Side-chain preferences of a nanobody designed against an ABM domain protein

The target was an ABM domain-containing protein from Actinomycetota, or possibly one domain of it, with this sequence: MKTIVVRYQVKPNRADENQQLIEAVFAQLDEREPEGFTYKVFRLEDGVSFIHVVIEHDVDHADSLQAVPAFQAFVADIADRCDVPPVAMGATVVGGYR

The site comprised largely hydrophobic strand and helix surfaces, bordered by an acidic loop. The binder was a nanobody that began as: QVQLVESGGGLVQAGDSLRLSCAASGRTISGHAFGWFRQALGKEREFVAVISADGRNTYYTDSVKGRFTISRDNAKNTVYLQMNSLKPEDTAVYYCARALILIEGTPRSEELYSYWGQGTQVTVSS

Modelled complex:
């Protein structure tokens, strides 16, 4: 099981666009129903900071988030949308409550 | 379960070329990003290169830019590292690994990778 946390800050005039791109990702995930990972995205209350959490559960059955066309579209120009570039960090699950 | 096996290492002279292969089994490489790392004797394992899932984005550590090329062949379920103009400082065990996620920026830390291969030795004599 591996967890990655990514944080970045977008330009204020690009924040709604960033969210729409992410919503398109989740629409395709809902349609395709890939298995083997948990993926959540948070837009912080400052309106411009985003946090992505990806948890890969099962190596033998995990489907790739990165293969989803909407995810590729989201990633394609993310650097241009950001004031603070994405920083990825590995993490350990300390606990969870559903 | 995905298993990665590196091959193509060996002893070569400075200025020579080698191509490393990372053959995957148990699961397709399609849809996953992959990277190469290397570890010289007595040093920590360091990032060399990464290729995105669709193959359109590649990133390299500075010391190998212009000399090394990462590529993939999804039909053969294999990732490659073409190493040209080899130098003695390129001597290391080379590992491939699957990147967990590639959002813009280069995932240089080992903690962002999984399913490490066993490694293949590259030795470059002067």
């Amino acid at each position: 099981m591996k967890t990655i946390v990514v944080r970045y800050q977008v330009k204020p005039n690009r924040a709604d666009e960033n969210q729409q791109l992410i919503e398109a990702v989740f629409a395709q995930l809902d349609e395709r129903e890939p298995e083997g990972f948990t993926y959540k995205v948070f837009r912080l209350e400052d309106g411009v900071s985003f946090i992505h959490v990806v948890i890969e559960h099962d190596v033998d059955h995990a489907d790739s988030l990165q293969a989803v066309p909407a995810f590729q579209a989201f990633v394609a120009d993310i650097a241009d949308r950001c004031d603070v570039p994405p920083v990825a960090m590995g993490a350990t699950v300390v606990g969870g409550y559903r | 379960q995905v298993q990665l096996v590196e091959s193509g290492g060996g002893l070569v002279q400075a200025g020579d070329s080698l191509r490393l292969s990372c053959a995957a089994s148990g699961r397709t490489i399609s849809g996953h990003a992959f990277g190469w790392f290397r570890q010289a004797l007595g040093k920590e394992r360091e990032f060399v290169a990464v290729i995105s899932a669709d193959g359109r984005n590649t990133y390299y550590t500075d010391s190998v830019k212009g000399r090394f090329t990462i590529s993939r062949d999804n039909a053969k379920n294999t990732v490659y590292l073409q190493m040209n103009s080899l130098k003695p400082e390129d001597t290391a065990v080379y590992y491939c690994a699957r990147a967990l996620i590639l959002i813009e920026g280069t995932p240089r830390s080992e903690e962002l990778y999984s399913y490490w291969g066993q490694g293949t030795q590259v030795t470059v004599s002067s």

Both chains are numbered sequentially, without an antibody numbering scheme. All structures were computed, and each effect on binding reflects a prediction model's assessment of the interface, not a measurement. Each round mutated the baseline, the highest-ranking design up to that point.

In round 1, A33S with E104W ranked lower than the starting design, which remained the baseline. Binder Ala33, in CDR1, had grazed target Gln66, while Glu104, in CDR3, had rested against target Ile78 and Ala79. The variant could not be placed reliably, so its contacts offered no explanation.

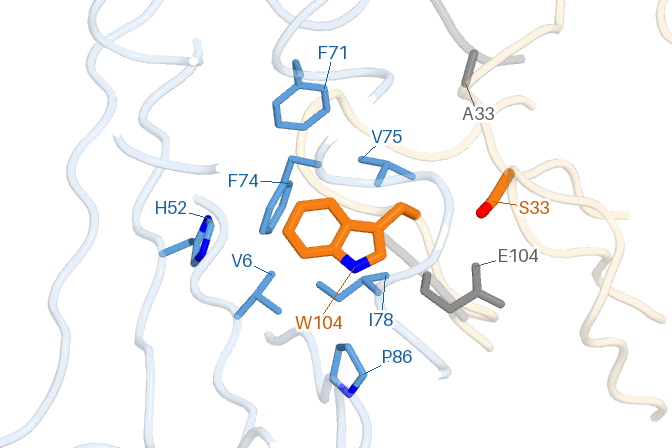
E104W and A33S with target residues including Phe71, Val75 and Ile78, showing old side chains in gray, new ones in orange and target residues in blue. The close-ups each come from a single predicted structure, whose polar contacts are dashed; the description keeps to bonds found in a majority of the models.

Round 2 tested Y113Q, which was predicted to diminish binding sharply. Binder Tyr113, in CDR3, had formed a backbone hydrogen bond to target Lys2, and the mutant had no dependable pose. Glutamine offers the same backbone, so the ring may have mattered for the shape of the loop.

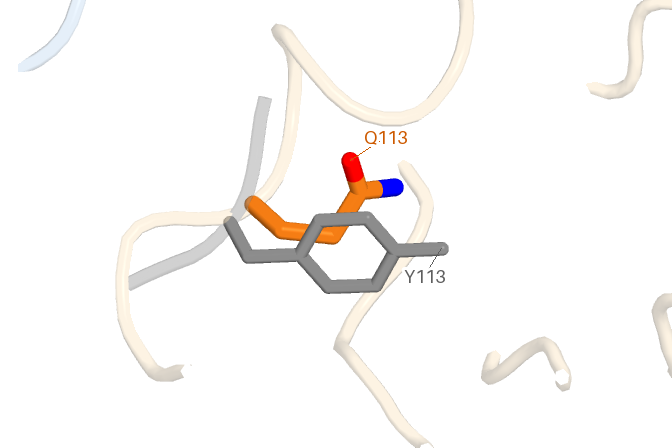
Y113Q, with no target residue near enough to be drawn.

In round 3, I101D with L102F ranked far lower. In CDR3, Ile101 had lain against target Ile4 and Phe71, and the backbone of Leu102 had hydrogen-bonded to target Gln66. No credible complex emerged. Burying a carboxylate among nonpolar groups was a plausible cost, although the two mutations were not separated.

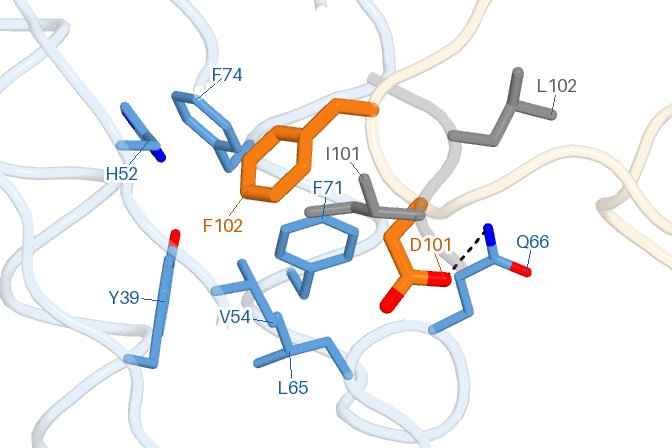
I101D and L102F with target residues including Val54, Leu65, Gln66 and Phe71.

Round 4 combined L100V and L112V, and computed binding went up. In CDR3, Val100 retained leucine's contacts with target Lys2 and Ile4 and added Glu56, whereas Val112 kept target Ile4 but left Ala88 and Met89. Elsewhere, binder Val2, Ala53 and Glu111 gained contacts with target Asp60, Gln66 and Met89, respectively, while binder Tyr113 lost its hydrogen bond. Shorter side chains may have let the nanobody settle more closely. Both mutations entered the baseline.

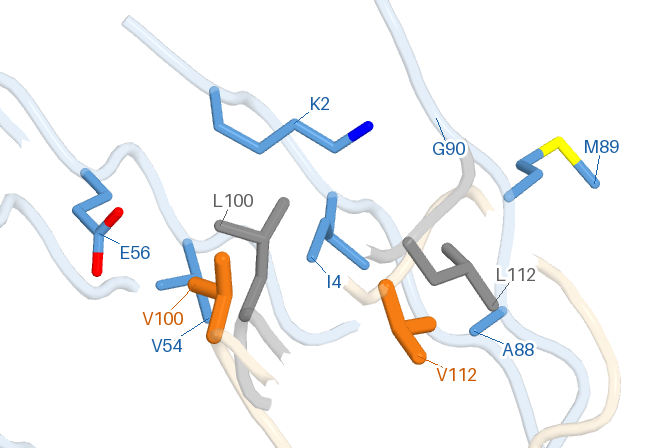
L100V and L112V with target residues including Lys2, Ile4, Glu56 and Met89.

I101F, in round 5, was predicted to be deleterious. The binder's isoleucine had touched target Ile4, Val54 and Phe71. Phenylalanine gave up Ile4 while also reaching target Val6, Tyr39, His52 and Leu65. Broader contact thus brought no advantage, perhaps because the flat ring fitted this hollow less well than a branched chain.

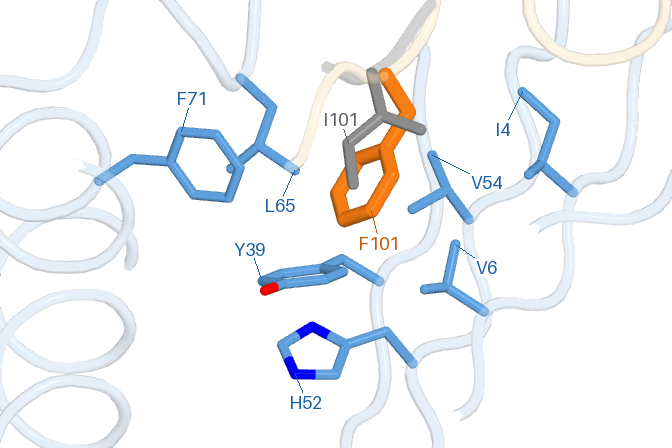
I101F with target residues including Ile4, Tyr39, His52 and Phe71.

In round 6, R27E with S109G was predicted to be highly damaging. Binder Arg27, in CDR1, had hydrogen-bonded to the backbone of target Asp60 and leaned on His61, whereas binder Ser109 had only brushed target Ala88. The variant's placement was uncertain. A negative charge beside the acidic loop was a likely liability, though glycine may also have loosened CDR3.

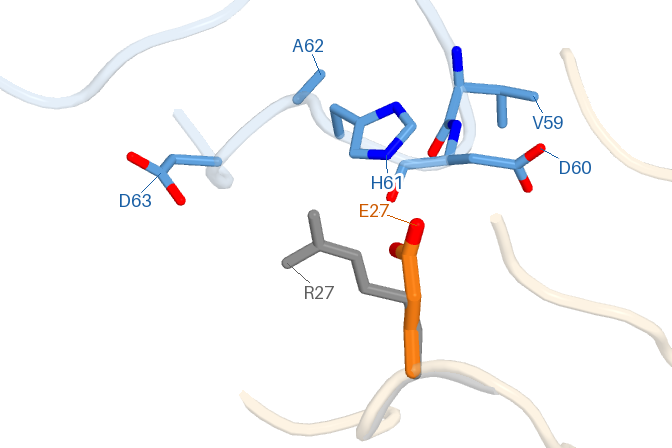
R27E, laid onto the earlier design's pose, with target residues Val59 to Asp63.

Round 7 paired A33Q with E110Q and ranked lower. Binder Gln33 met target Gln66 more fully than alanine had, but binder Ala53 lost its contact with that residue, suggesting competition for space. Binder position 110 also gave up a faint contact with target Lys2. Neither mutation could be singled out.

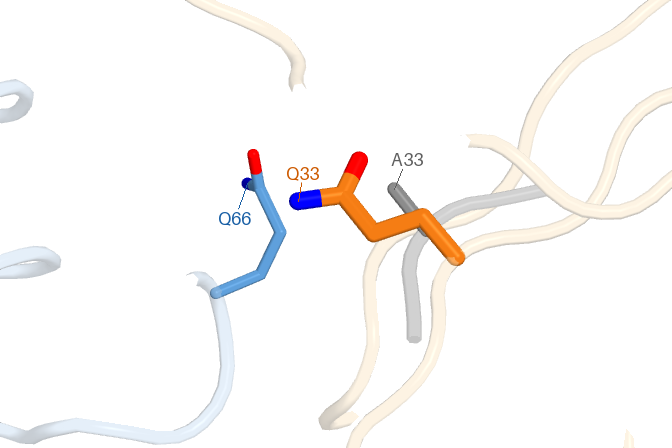
A33Q with target Gln66.

With R98T in round 8, computed binding went down steeply. Binder Arg98, at the base of CDR3, had made a salt bridge with target Glu56 and a hydrogen bond to the backbone of target Val59. Threonine is short and uncharged and probably could replace neither, consistent with the lack of a reliable pose.

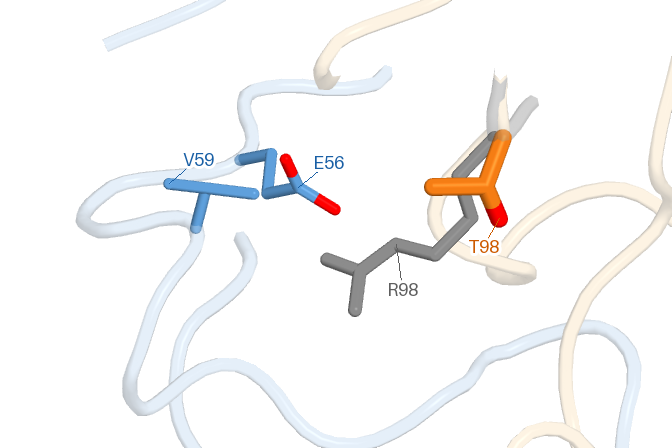
R98T, laid onto the earlier design's pose, with target Glu56 and Val59.

In round 9, H32L with the reversion V100L was predicted to diminish binding. Binder Leu32 kept only a trace of histidine's contact with target Ser64, and binder Leu100 exchanged contact with target Glu56 for a backbone hydrogen bond to Gln66. The binder's Ala99 and Tyr115 gained hydrogen bonds, but its Arg27 and Arg98 lost theirs to the acidic loop's backbone, and its Ser114 left target Lys2. This rearrangement could have come from either mutation.

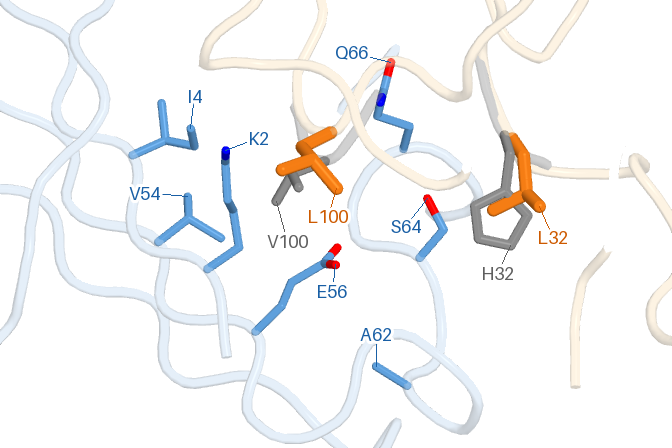
V100L and H32L with target residues including Ile4, Glu56, Ser64 and Gln66.

Round 10 introduced E111V, which was predicted to boost binding. Binder Val111 preserved the backbone hydrogen bond to target Lys2 and the contacts with Met89 and Gly90, and it added target Ala88. Glutamate's hydrogen bond to the Gly90 backbone disappeared, suggesting that a nonpolar fit along this strand was worth more. Binder Ile101 also reached target Leu65, while binder Val100 parted from Lys2. The mutation was carried forward.

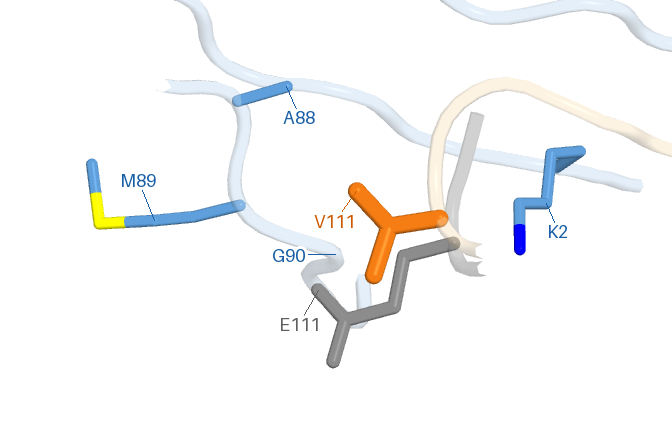
E111V with target Lys2, Ala88, Met89 and Gly90.

In round 11, I103P ranked far lower than this baseline. Binder Ile103 had nestled among target Val6, His52, Ile78 and Pro86, and the mutant could not be positioned with confidence. Proline probably both reduced that hydrophobic contact and constrained the CDR3 backbone.

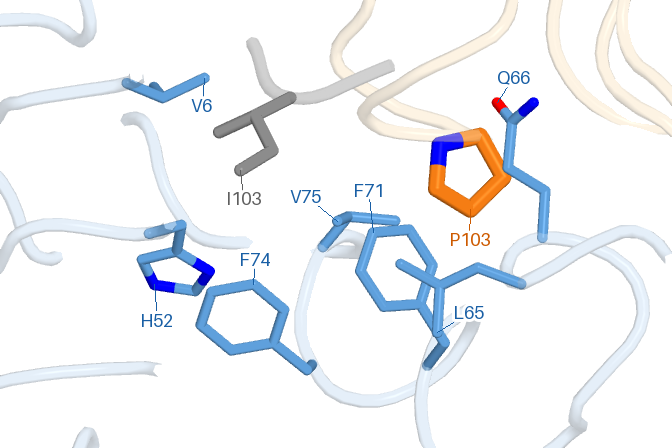
I103P, laid onto the earlier design's pose, with target residues including Val6, His52 and Phe74.

A99V with S114A, in round 12, was predicted to be strongly deleterious. The backbone of binder Ala99 had hydrogen-bonded to target Gln66, while binder Ser114 had touched target Lys2 and hydrogen-bonded to Glu56. Without a trustworthy complex, crowding by valine and loss of the serine hydroxyl both remained possible causes.

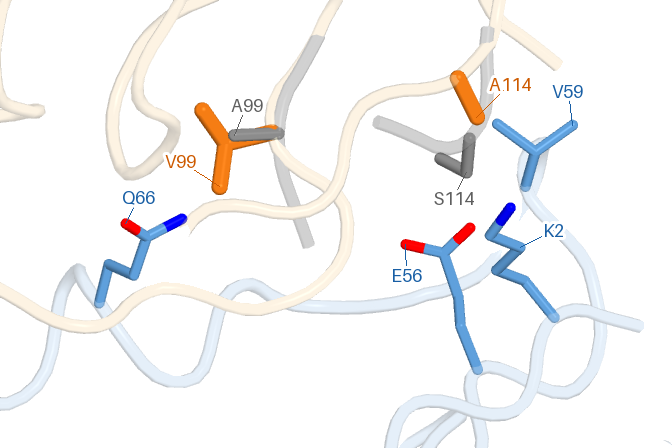
S114A and A99V, laid onto the earlier design's pose, with target Lys2, Glu56, Val59 and Gln66.

Round 13 tested V100Y, and computed binding went down markedly. Binder Tyr100 still met target Ile4 and Glu56 and gained Lys2 and a backbone hydrogen bond to Gln66, but it lost Val54. Binder Val2, Arg27 and Ile101 also lost interactions with target Asp60, Asp63 and Leu65, respectively. The large ring may have acted as a wedge, disturbing distant parts of the interface.

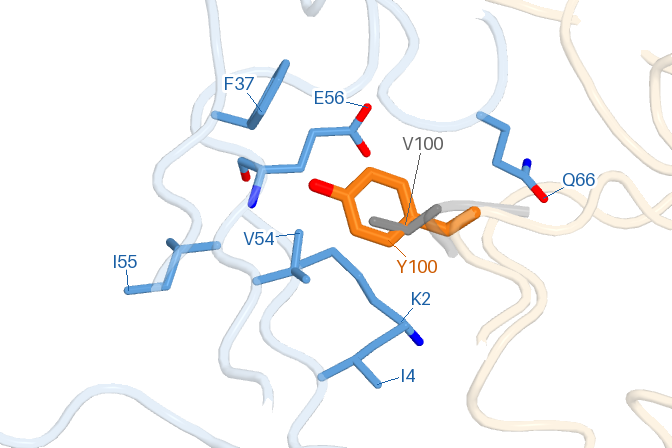
V100Y with target residues including Lys2, Ile4, Val54 and Glu56.

In round 14, R56S with E110P ranked higher, and both joined the baseline. Binder position 56, in CDR2, had no persistent target contact before or after, and binder Pro110 lacked even glutamate's marginal contact with target Lys2. The contacts therefore did not explain the gain. Proline may have stiffened CDR3, but neither mutation was tested alone.

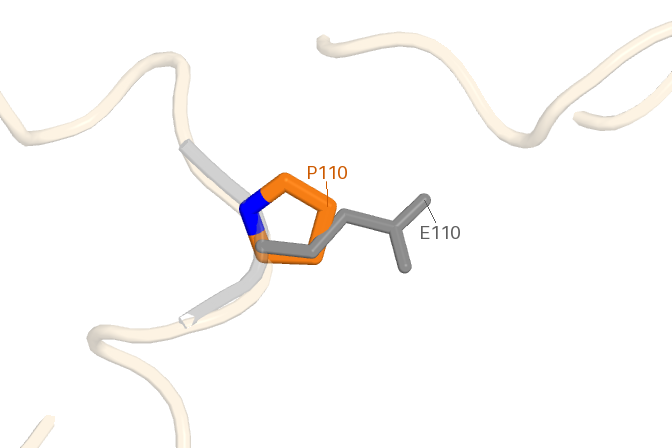
E110P, with no target residue near enough to be drawn.

A53P, in round 15, was predicted to be neutral and was not retained. Alanine and proline at this CDR2 position both lay against target Gln66, suggesting that either compact side chain could serve.

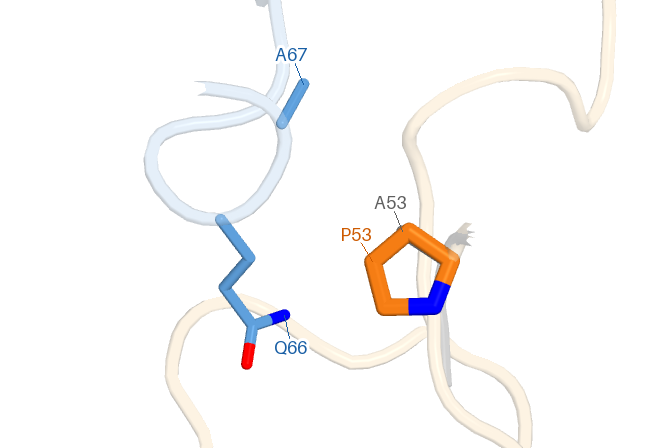
A53P with target Gln66 and Ala67.

In round 16, L102F with I103L was predicted to be damaging. Binder Phe102 kept the backbone hydrogen bond to target Gln66 but lost leucine's close fit against it. Binder Leu103 traded target His52 for Val75, binder Val111 slipped from target Gly90, and binder Ala99 gained a backbone hydrogen bond to Gln66. Both substitutions preserved hydrophobicity, so shape probably mattered at one or both positions.

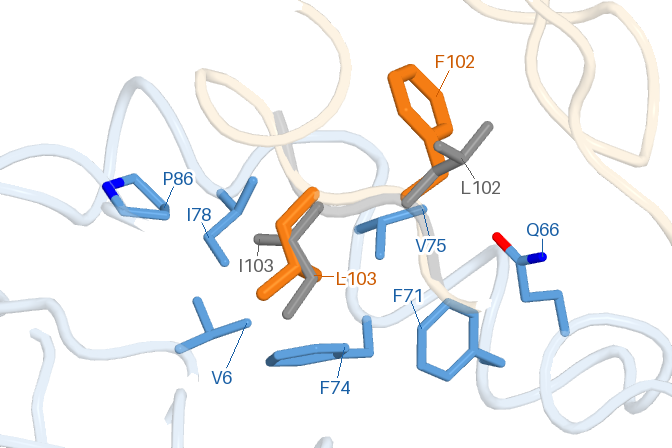
I103L and L102F with target residues including Gln66, Phe74, Val75 and Ile78.

Round 17 combined H32M and I101S, which ranked far lower. Binder His32 had adjoined target Ser64, and binder Ile101 had sat among target Ile4, Val54, Leu65 and Phe71. No convincing pose was found. A small, polar serine would probably leave that hollow poorly filled, though methionine may have contributed.

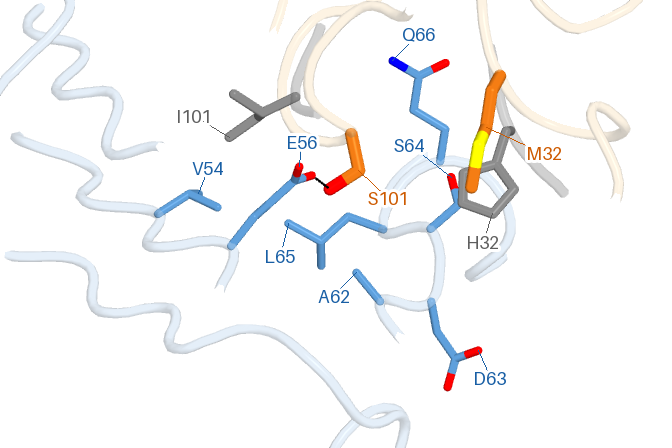
I101S and H32M with target residues including Val54, Ser64 and Leu65.

In round 18, G31T with T106I was predicted to diminish binding greatly. Binder Thr31 kept glycine's backbone hydrogen bond to target Ser64, but binder Ile106 lost threonine's contacts with target Pro86, Val87 and Ala88. The binder's Ala53 left target Gln66, its Arg98 lost the bond to target Val59, and a backbone bond to target Asp60 moved from its Val2 to its Gln1. Either mutation may have shifted the whole nanobody.

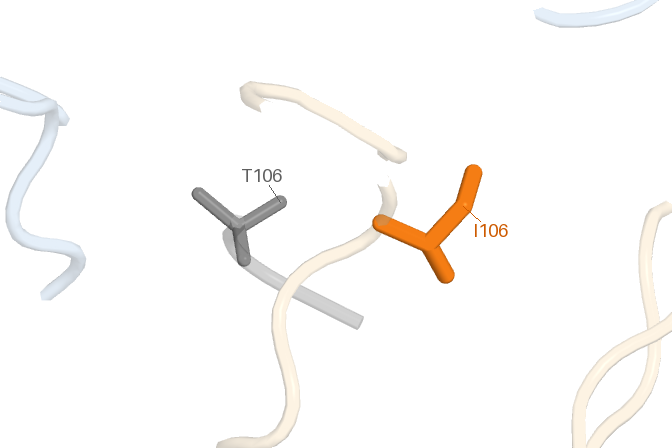
T106I, with the old binder laid onto the new pose and no target residue near enough to be drawn.

The best design overall came from round 14 and carried R56S, L100V, E110P, E111V and L112V. It ranked far higher than the start, although its interface was predicted with only moderate confidence. Its sequence was: QVQLVESGGGLVQAGDSLRLSCAASGRTISGHAFGWFRQALGKEREFVAVISADGSNTYYTDSVKGRFTISRDNAKNTVYLQMNSLKPEDTAVYYCARAVILIEGTPRSPVVYSYWGQGTQVTVSS

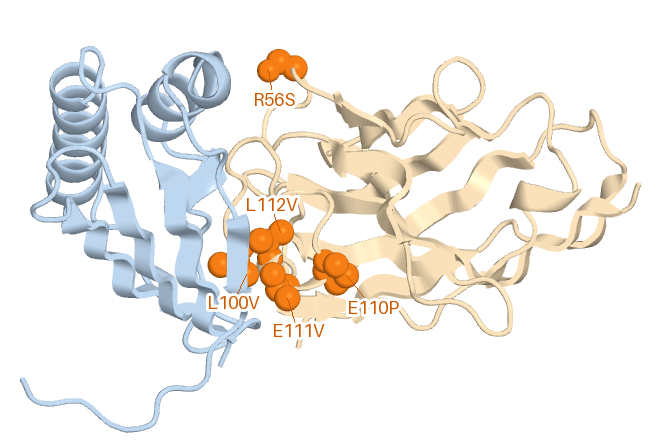
The final complex, with the target in pale blue, the binder in pale orange and side chains that differ from the start as orange spheres.

Taken together, the predictions favored a CDR3 that presented compact, branched hydrophobic side chains to the target's strands and helices. Binder Ile101 and Ile103 formed the core, with Leu102 beside target Gln66 and valines at binder positions 100, 111 and 112. Of the retained mutations, only E111V was advantageous in a test of its own. Around this core, the predictions favored keeping binder Arg98 and Ser114 facing target Glu56, binder Arg27 at the acidic loop and binder Thr106 near target Val87, although only Arg98 was probed alone. They disfavored aromatic bulk at binder positions 100 and 101, proline at 103 and glutamine in place of Tyr113. On the weaker evidence of paired mutations, they also disfavored a polar side chain at binder position 101 and an acidic one at 27.